# Editing a minibinder against a Rieske domain protein

The target is a Rieske domain-containing protein from an Acidobacteriota bacterium.

Target sequence: MERRLRQRVAVVADPASASGLVALSTTCTHLGCGVSWSAEQKAFLCPCHGGVYDASGAVTDGPPPRPLARLPLVVDGGRLRLDPSGLA

Starting minibinder: SSVYFRRVRLRKEGEVIVIIIEAYSSEEAPEAILEVLVPVTLSRDNIISIIMSFGGLSAAEAERLLREFEEEQQ

In silico complex, binder last:
Amino acid sequence: MERRLRQRVAVVADPASASGLVALSTTCTHLGCGVSWSAEQKAFLCPCHGGVYDASGAVTDGPPPRPLARLPLVVDGGRLRLDPSGLA
Amino acid sequence: SSVYFRRVRLRKEGEVIVIIIEAYSSEEAPEAILEVLVPVTLSRDNIISIIMSFGGLSAAEAERLLREFEEEQQ
Repeated sequence: MERRLRQRVAVVADPASASGLVALSTTCTHLGCGVSWSAEQKAFLCPCHGGVYDASGAVTDGPPPRPLARLPLVVDGGRLRLDPSGLA
Repeated sequence: SSVYFRRVRLRKEGEVIVIIIEAYSSEEAPEAILEVLVPVTLSRDNIISIIMSFGGLSAAEAERLLREFEEEQQ
């Protein structure tokens, strides 16, 4: 349906990436619930079926079949941009 | 439908700062909302870069927005 009016992404530190940052979808890959960040656990928690993802978006517990979608960040003209090539 | 203007604001949600970018084609309600969640521990320079880049703001505007937000948190 047409629920494209609201998107939530997280941007977290990622020392392994060129920008030092990574953007992650906050949509759980199990059934599409919104995840929340826990600083105590350094993890994203899905409230629906107990999915857990680490700071890189990798699944660490529960039913999710794959990591949170990564949205590449590039530096362009001194600004961060989400890379549109990830729209496929 | 075209985006006429954006409104950028910040909100604290627990252990993240939420950068809220609302796109309007009229003054009624936003047609799109992007919420960028950043941990409160992310560096200030990175937060400013994110506000500038996703919000379409100058460095001065992003700095002012973050400073006002920080003063509200105390």

All structures and binding effects here are computed estimates that only experiments could confirm.

## Strand 3 and the target's arginines

The first step makes L37->F and V38->E in the binder's strand 3. L37 rests against the target's R8 and A10 and forms backbone hydrogen bonds with its V9 and V11, while V38 grazes V11. When these edits are introduced, the predicted complex is far weaker. The variant has no reliable pose, so the cause could be the bulky ring, the new charge near a greasy valine, or both.

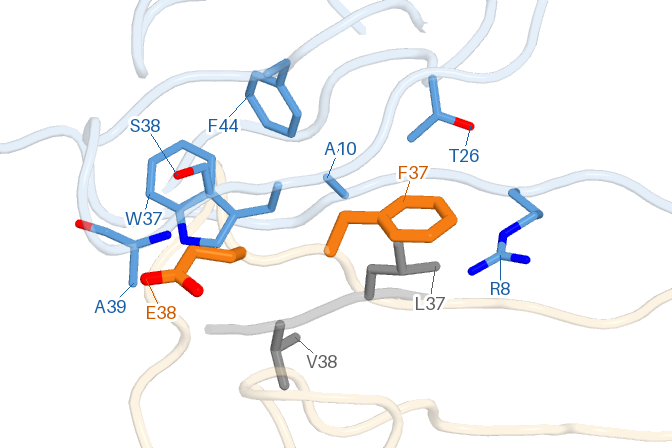
L37->F and V38->E overlaid on the starting pose near the target's R8, A10 and T26, with old side chains gray, new ones orange and target residues blue. These views use one predicted model apiece and draw its polar contacts as dashes; the text follows the consensus of the predictions, so the two can differ.

Next come E13->R, in strand 1, and E31->T. E13 forms a salt bridge with the target's R8, and E31 brushes its L5. After these edits, predicted affinity is far lower, again without a trustworthy pose. Facing one arginine with another is a plausible cause, though the two edits are not separated.

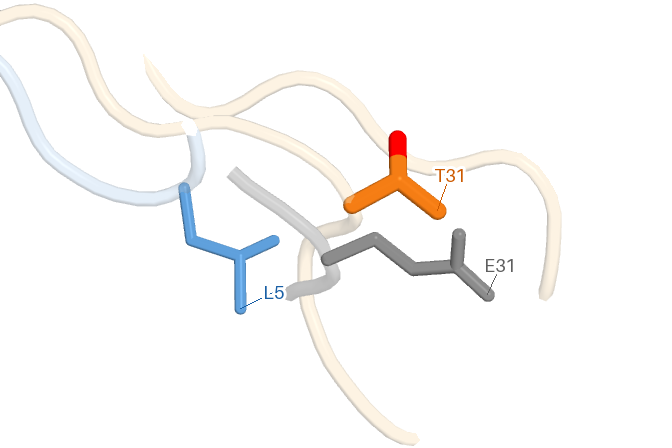
E31->T beside the target's L5.

Another step pairs E31->Q with E35->R. E31 skims the target's L5, while E35 forms salt bridges with its R6 and R8 and backbone bonds with Q7 and V9. The binder is now predicted to bind less readily. R35 keeps the backbone bonds and Q31 adds one to L5, but the salt bridges vanish, including the one from the binder's E13. This positive patch probably resists an added positive charge.

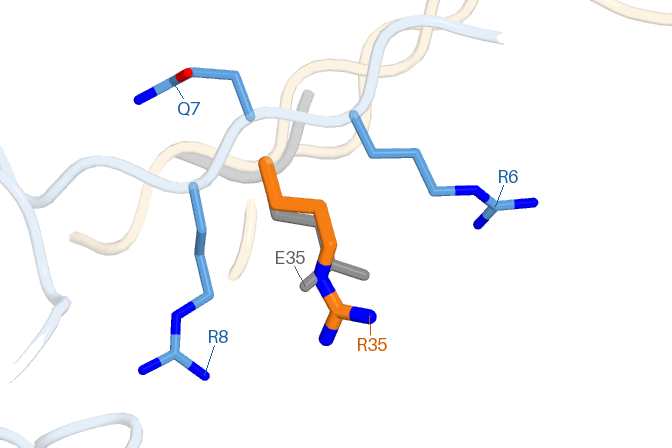
E35->R with the target's R6, Q7 and R8.

## Helix 1 and the surrounding contacts

S49->Y changes a serine in helix 1 that touches the target's L80. The substitution enhances predicted affinity, and this design becomes the running best. Y49 reaches both R79 and L80 of the target, and the binder's F54 now meets L80 too. The larger side chain likely covers surface that serine left open.

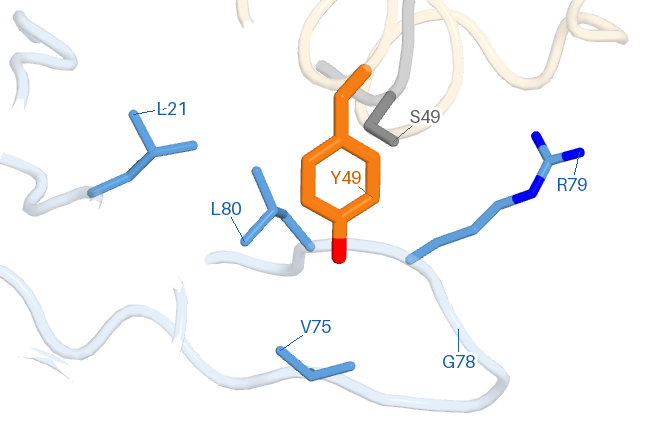
S49->Y among the target's L21, V75, G78, R79 and L80.

Now E13->I joins S53->L. E13 pairs with the target's R8, while S53 nestles against its R79 and L80 and hydrogen-bonds to the L80 backbone. With both introduced, the modelled complex is far weaker and has no dependable pose. Each edit removes a polar interaction, so either could be responsible.

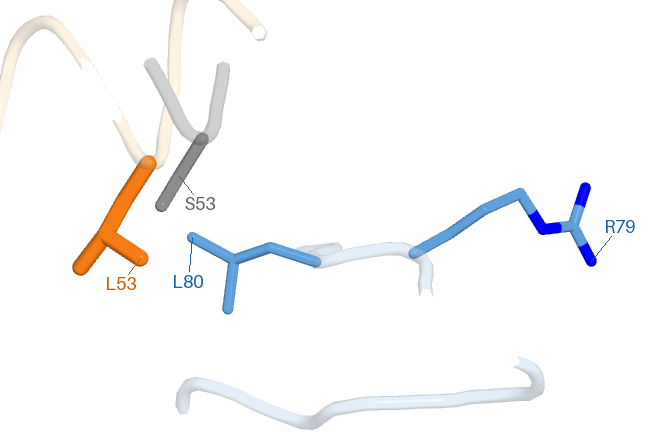
S53->L next to the target's R79 and L80.

The next edits are E15->D, at a loop residue touching the target's A39, and Y49->L, at the ring lying against its R79 and L80. Afterward, predicted affinity is about the same, and neither edit is kept. D15 adds a hydrogen bond to the A39 backbone and L49 retains tyrosine's partners, while the binder's I33 and F54 lose touch with the target's R6 and L82, respectively. Leucine may be big enough here, or a gain may offset a loss.

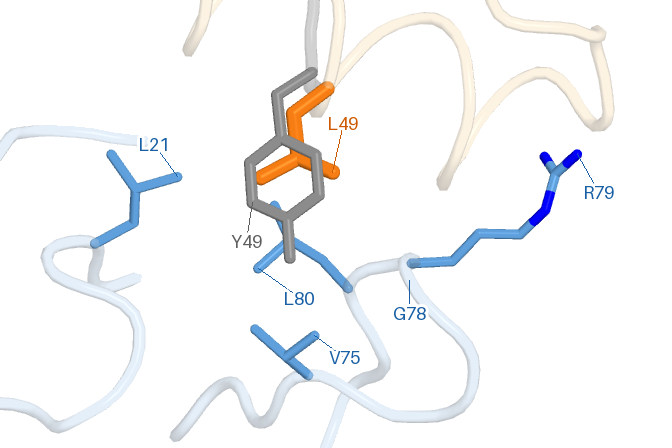
Y49->L near the target's L21, V75, G78, R79 and L80.

Over in strand 3, I33->T alters a residue that leans on the target's R6 and bonds to the Q7 backbone. The binder is expected to bind much as before, so the running best stands. T33 gives up R6 but makes backbone bonds with both L5 and Q7, suggesting that strand pairing matters more here than the side chain.

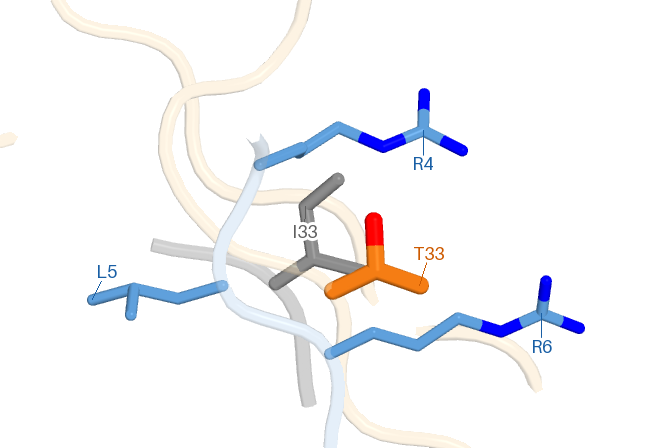
I33->T alongside the target's R4, L5 and R6.

M52->D changes a helix residue whose backbone hydrogen-bonds to the target's R79. The substitution is roughly neutral for predicted affinity and is set aside. D52 forms a salt bridge with R79, and the binder's Y49 bonds to the target's G78 backbone. The new charge pair may barely repay the cost of shedding water.

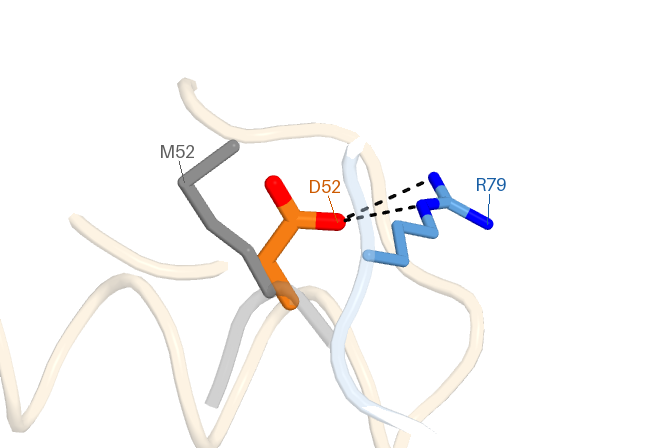
M52->D with the target's R79.

E35->Q and N46->V follow together. E35 holds its salt bridges to the target's R6 and R8, and N46, in helix 1, touches its L21. When both are introduced, the predicted complex is little different, and the running best stays. Q35 keeps the backbone pairing and hydrogen-bonds to R8, while V46 still meets L21. A neutral polar residue seems tolerable at 35, at least in this combination.

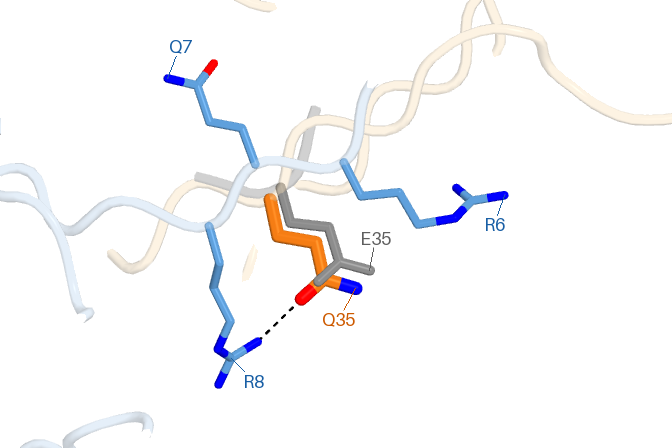
E35->Q facing the target's R6, Q7 and R8.

S53->F revisits the serine that sits against the target's R79 and bonds to its L80 backbone. After this edit, predicted affinity is far lower. F53 touches L80 without the hydrogen bond. The binder's M52 and L57 lose their backbone bonds to R79, and its F54 leaves L80. The ring probably pushes the helix away, and similar crowding could explain the earlier variant with leucine here.

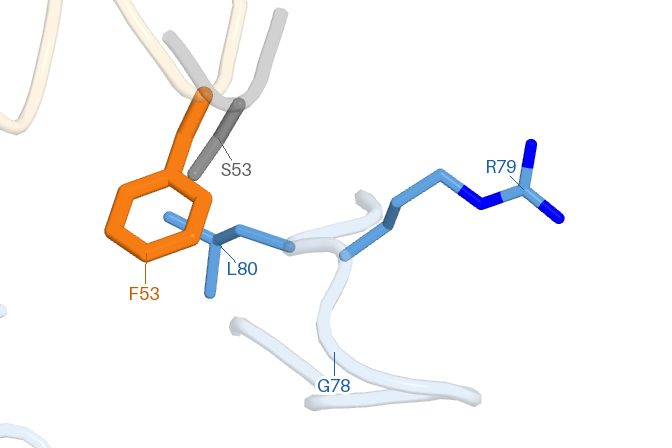
S53->F beside the target's G78, R79 and L80.

L57->D changes a loop residue beyond the helix that holds the target's R79 through a backbone hydrogen bond. The binder is predicted to bind about as before, and the edit is dropped. D57 keeps the same bond, which likely depends little on the side chain.

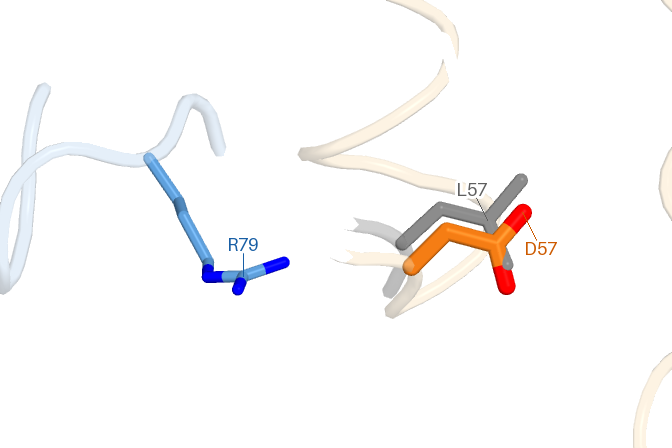
L57->D near the target's R79.

## Strand 3 and the loops near the target's W37

This step combines E15->D with L37->I. E15 touches the target's A39, and L37 lies against its R8 and A10 while pairing with its backbone. The substitutions enhance predicted affinity, giving a new running best that carries both along with Y49. D15 contacts the target's W37, S38 and A39 and bonds to the A39 backbone. I37 keeps leucine's contacts and adds the target's T26, while the binder's V38 settles against V11. Isoleucine suits strands and aspartate may fit the loop more snugly, but neither is tested alone.

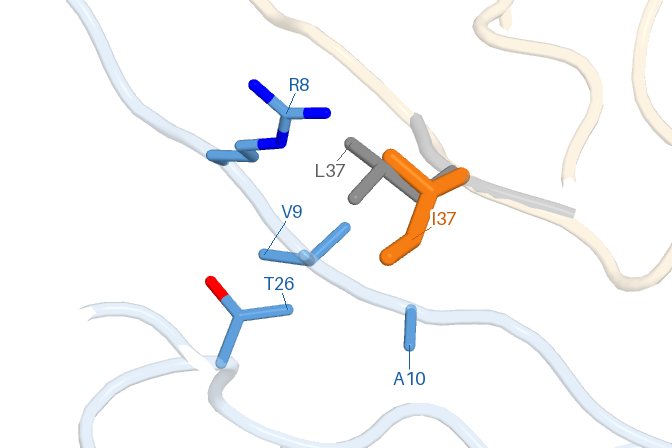
L37->I with the target's R8, V9, A10 and T26.

I37->F then replaces the isoleucine touching the target's R8, A10 and T26. When it is introduced, the predicted complex is weaker. The backbone pairing survives, but F37 misses T26, the binder's V38 leaves the target's V11, and the binder's E13 loses its salt bridge. The ring seems too bulky here, which may also have contributed to the first step's result.

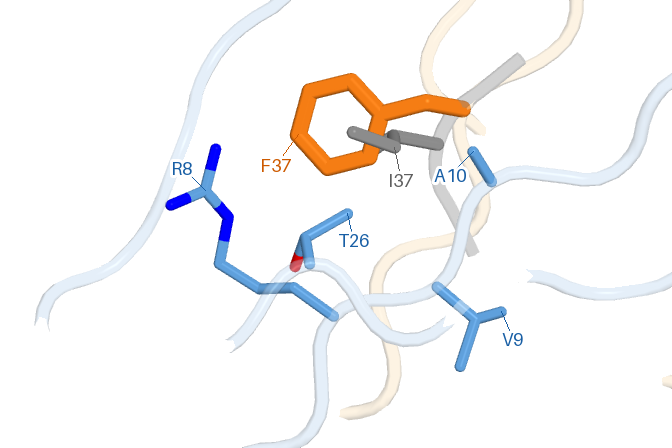
I37->F with the target's R8, V9, A10 and T26.

Next are two loop edits, T41->E and L57->M. T41 has no lasting contact with the target, and L57 makes its backbone bond to the target's R79. After these edits, predicted affinity is higher, and both enter the running best. E41 lies against the target's W37 and hydrogen-bonds to it. M57 keeps the backbone bond, while the binder's M52 gains contact with R79 and its L42 slips off the target's L21. Reaching the tryptophan is an appealing explanation, but methionine may contribute too.

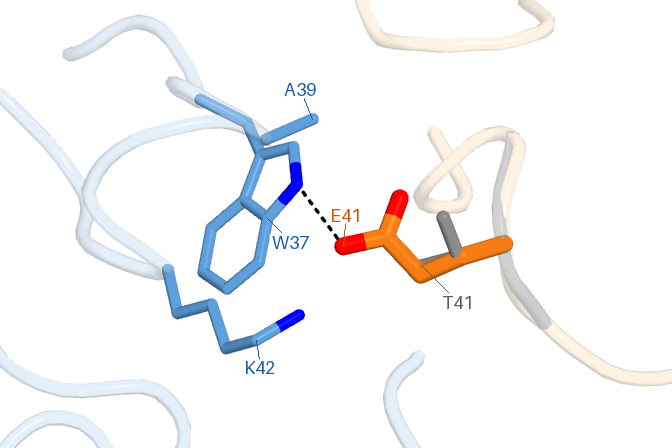
T41->E near the target's W37, A39 and K42.

A32->W comes with E41->V. A32 only brushes the target's L5, whereas E41 bonds to its W37. The binder is now expected to bind less readily. W32 still just grazes L5, V41 makes no stable contact, and the binder's D15 loses the target's W37 and S38. Valine is probably too short and nonpolar to replace glutamate, although the bulk at 32 could also matter.

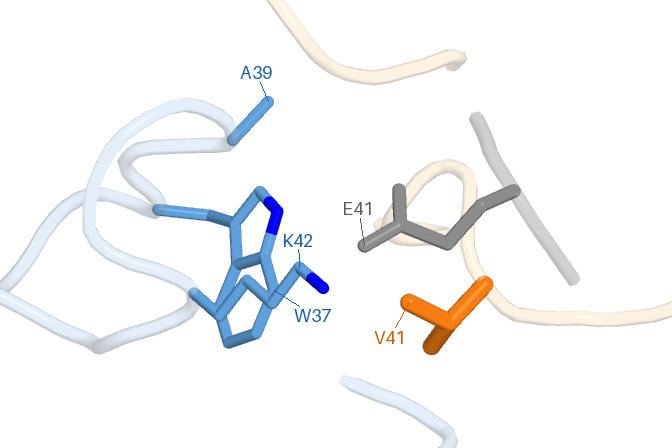
E41->V near the target's W37, A39 and K42.

## Helix 1 at the target's L21

Another step makes A32->G and N46->Q. A32 skims the target's L5, and N46 rests on its L21. The substitutions reduce predicted affinity. G32 and Q46 make only glancing contact with those residues, and the binder's D15 loses its hold on the target's W37 and S38 and its bond to A39. Glycine may loosen the strand, and glutamine may fit poorly.

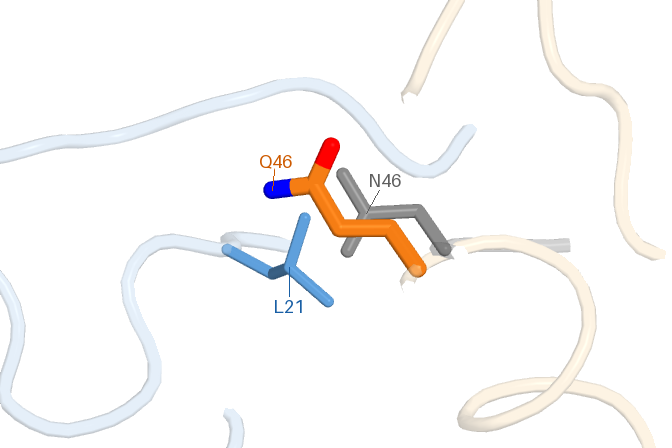
N46->Q, made together with A32->G, beside the target's L21.

N46->Q is then made alone, again replacing the asparagine against the target's L21. When it is introduced, the modelled complex is weaker, so glycine is not needed for a loss. Q46 only skims the target's G20 and L21, and the binder's D15 and M52 lose contact with S38 and R79, respectively. Since valine was tolerated alongside E35->Q, this spot may prefer a compact side chain.

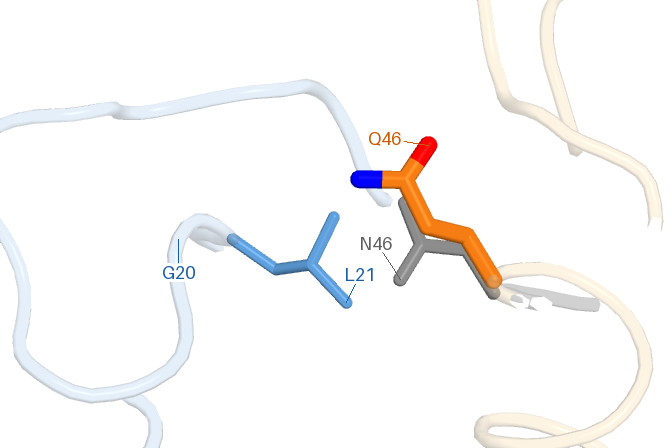
N46->Q beside the target's G20 and L21.

## The whole interface

The overall best design carries E15->D, L37->I, T41->E, S49->Y and L57->M. It has a confidently modelled interface and is predicted to bind far better than the starting design.

Final sequence: SSVYFRRVRLRKEGDVIVIIIEAYSSEEAPEAILEVIVPVELSRDNIIYIIMSFGGMSAAEAERLLREFEEEQQ

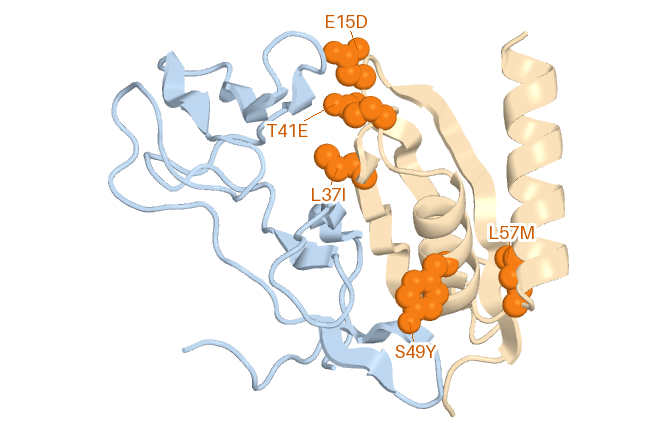
The final complex, with the target pale blue, the binder pale orange and the side chains that differ from the start as orange spheres.

The predictions favor a binder whose strand, at positions 33 to 37, pairs with the target's backbone from L5 to V11. Isoleucine suits position 37, where phenylalanine appears too large. Facing the target's R6 and R8, they favor keeping E13 and E35, with glutamine apparently tolerable at 35, and avoiding arginine at either position. Near the target's W37 and A39, they favor the hydrogen-bonding loop residues D15 and E41, though each arrived with another edit.

Along the helix, the predictions favor a large side chain such as tyrosine at 49 against the target's L80, a compact one at 46 against its L21, and a small serine at 53 that can bond to the L80 backbone. The binder's F54 supplies hydrophobic contact throughout, though it is never edited. Positions 52 and 57 hold the target's R79 through their backbones and gain nothing evident from a negative charge. Above all, the predictions argue against bulk at 53, where the helix seems to need a close approach to the target.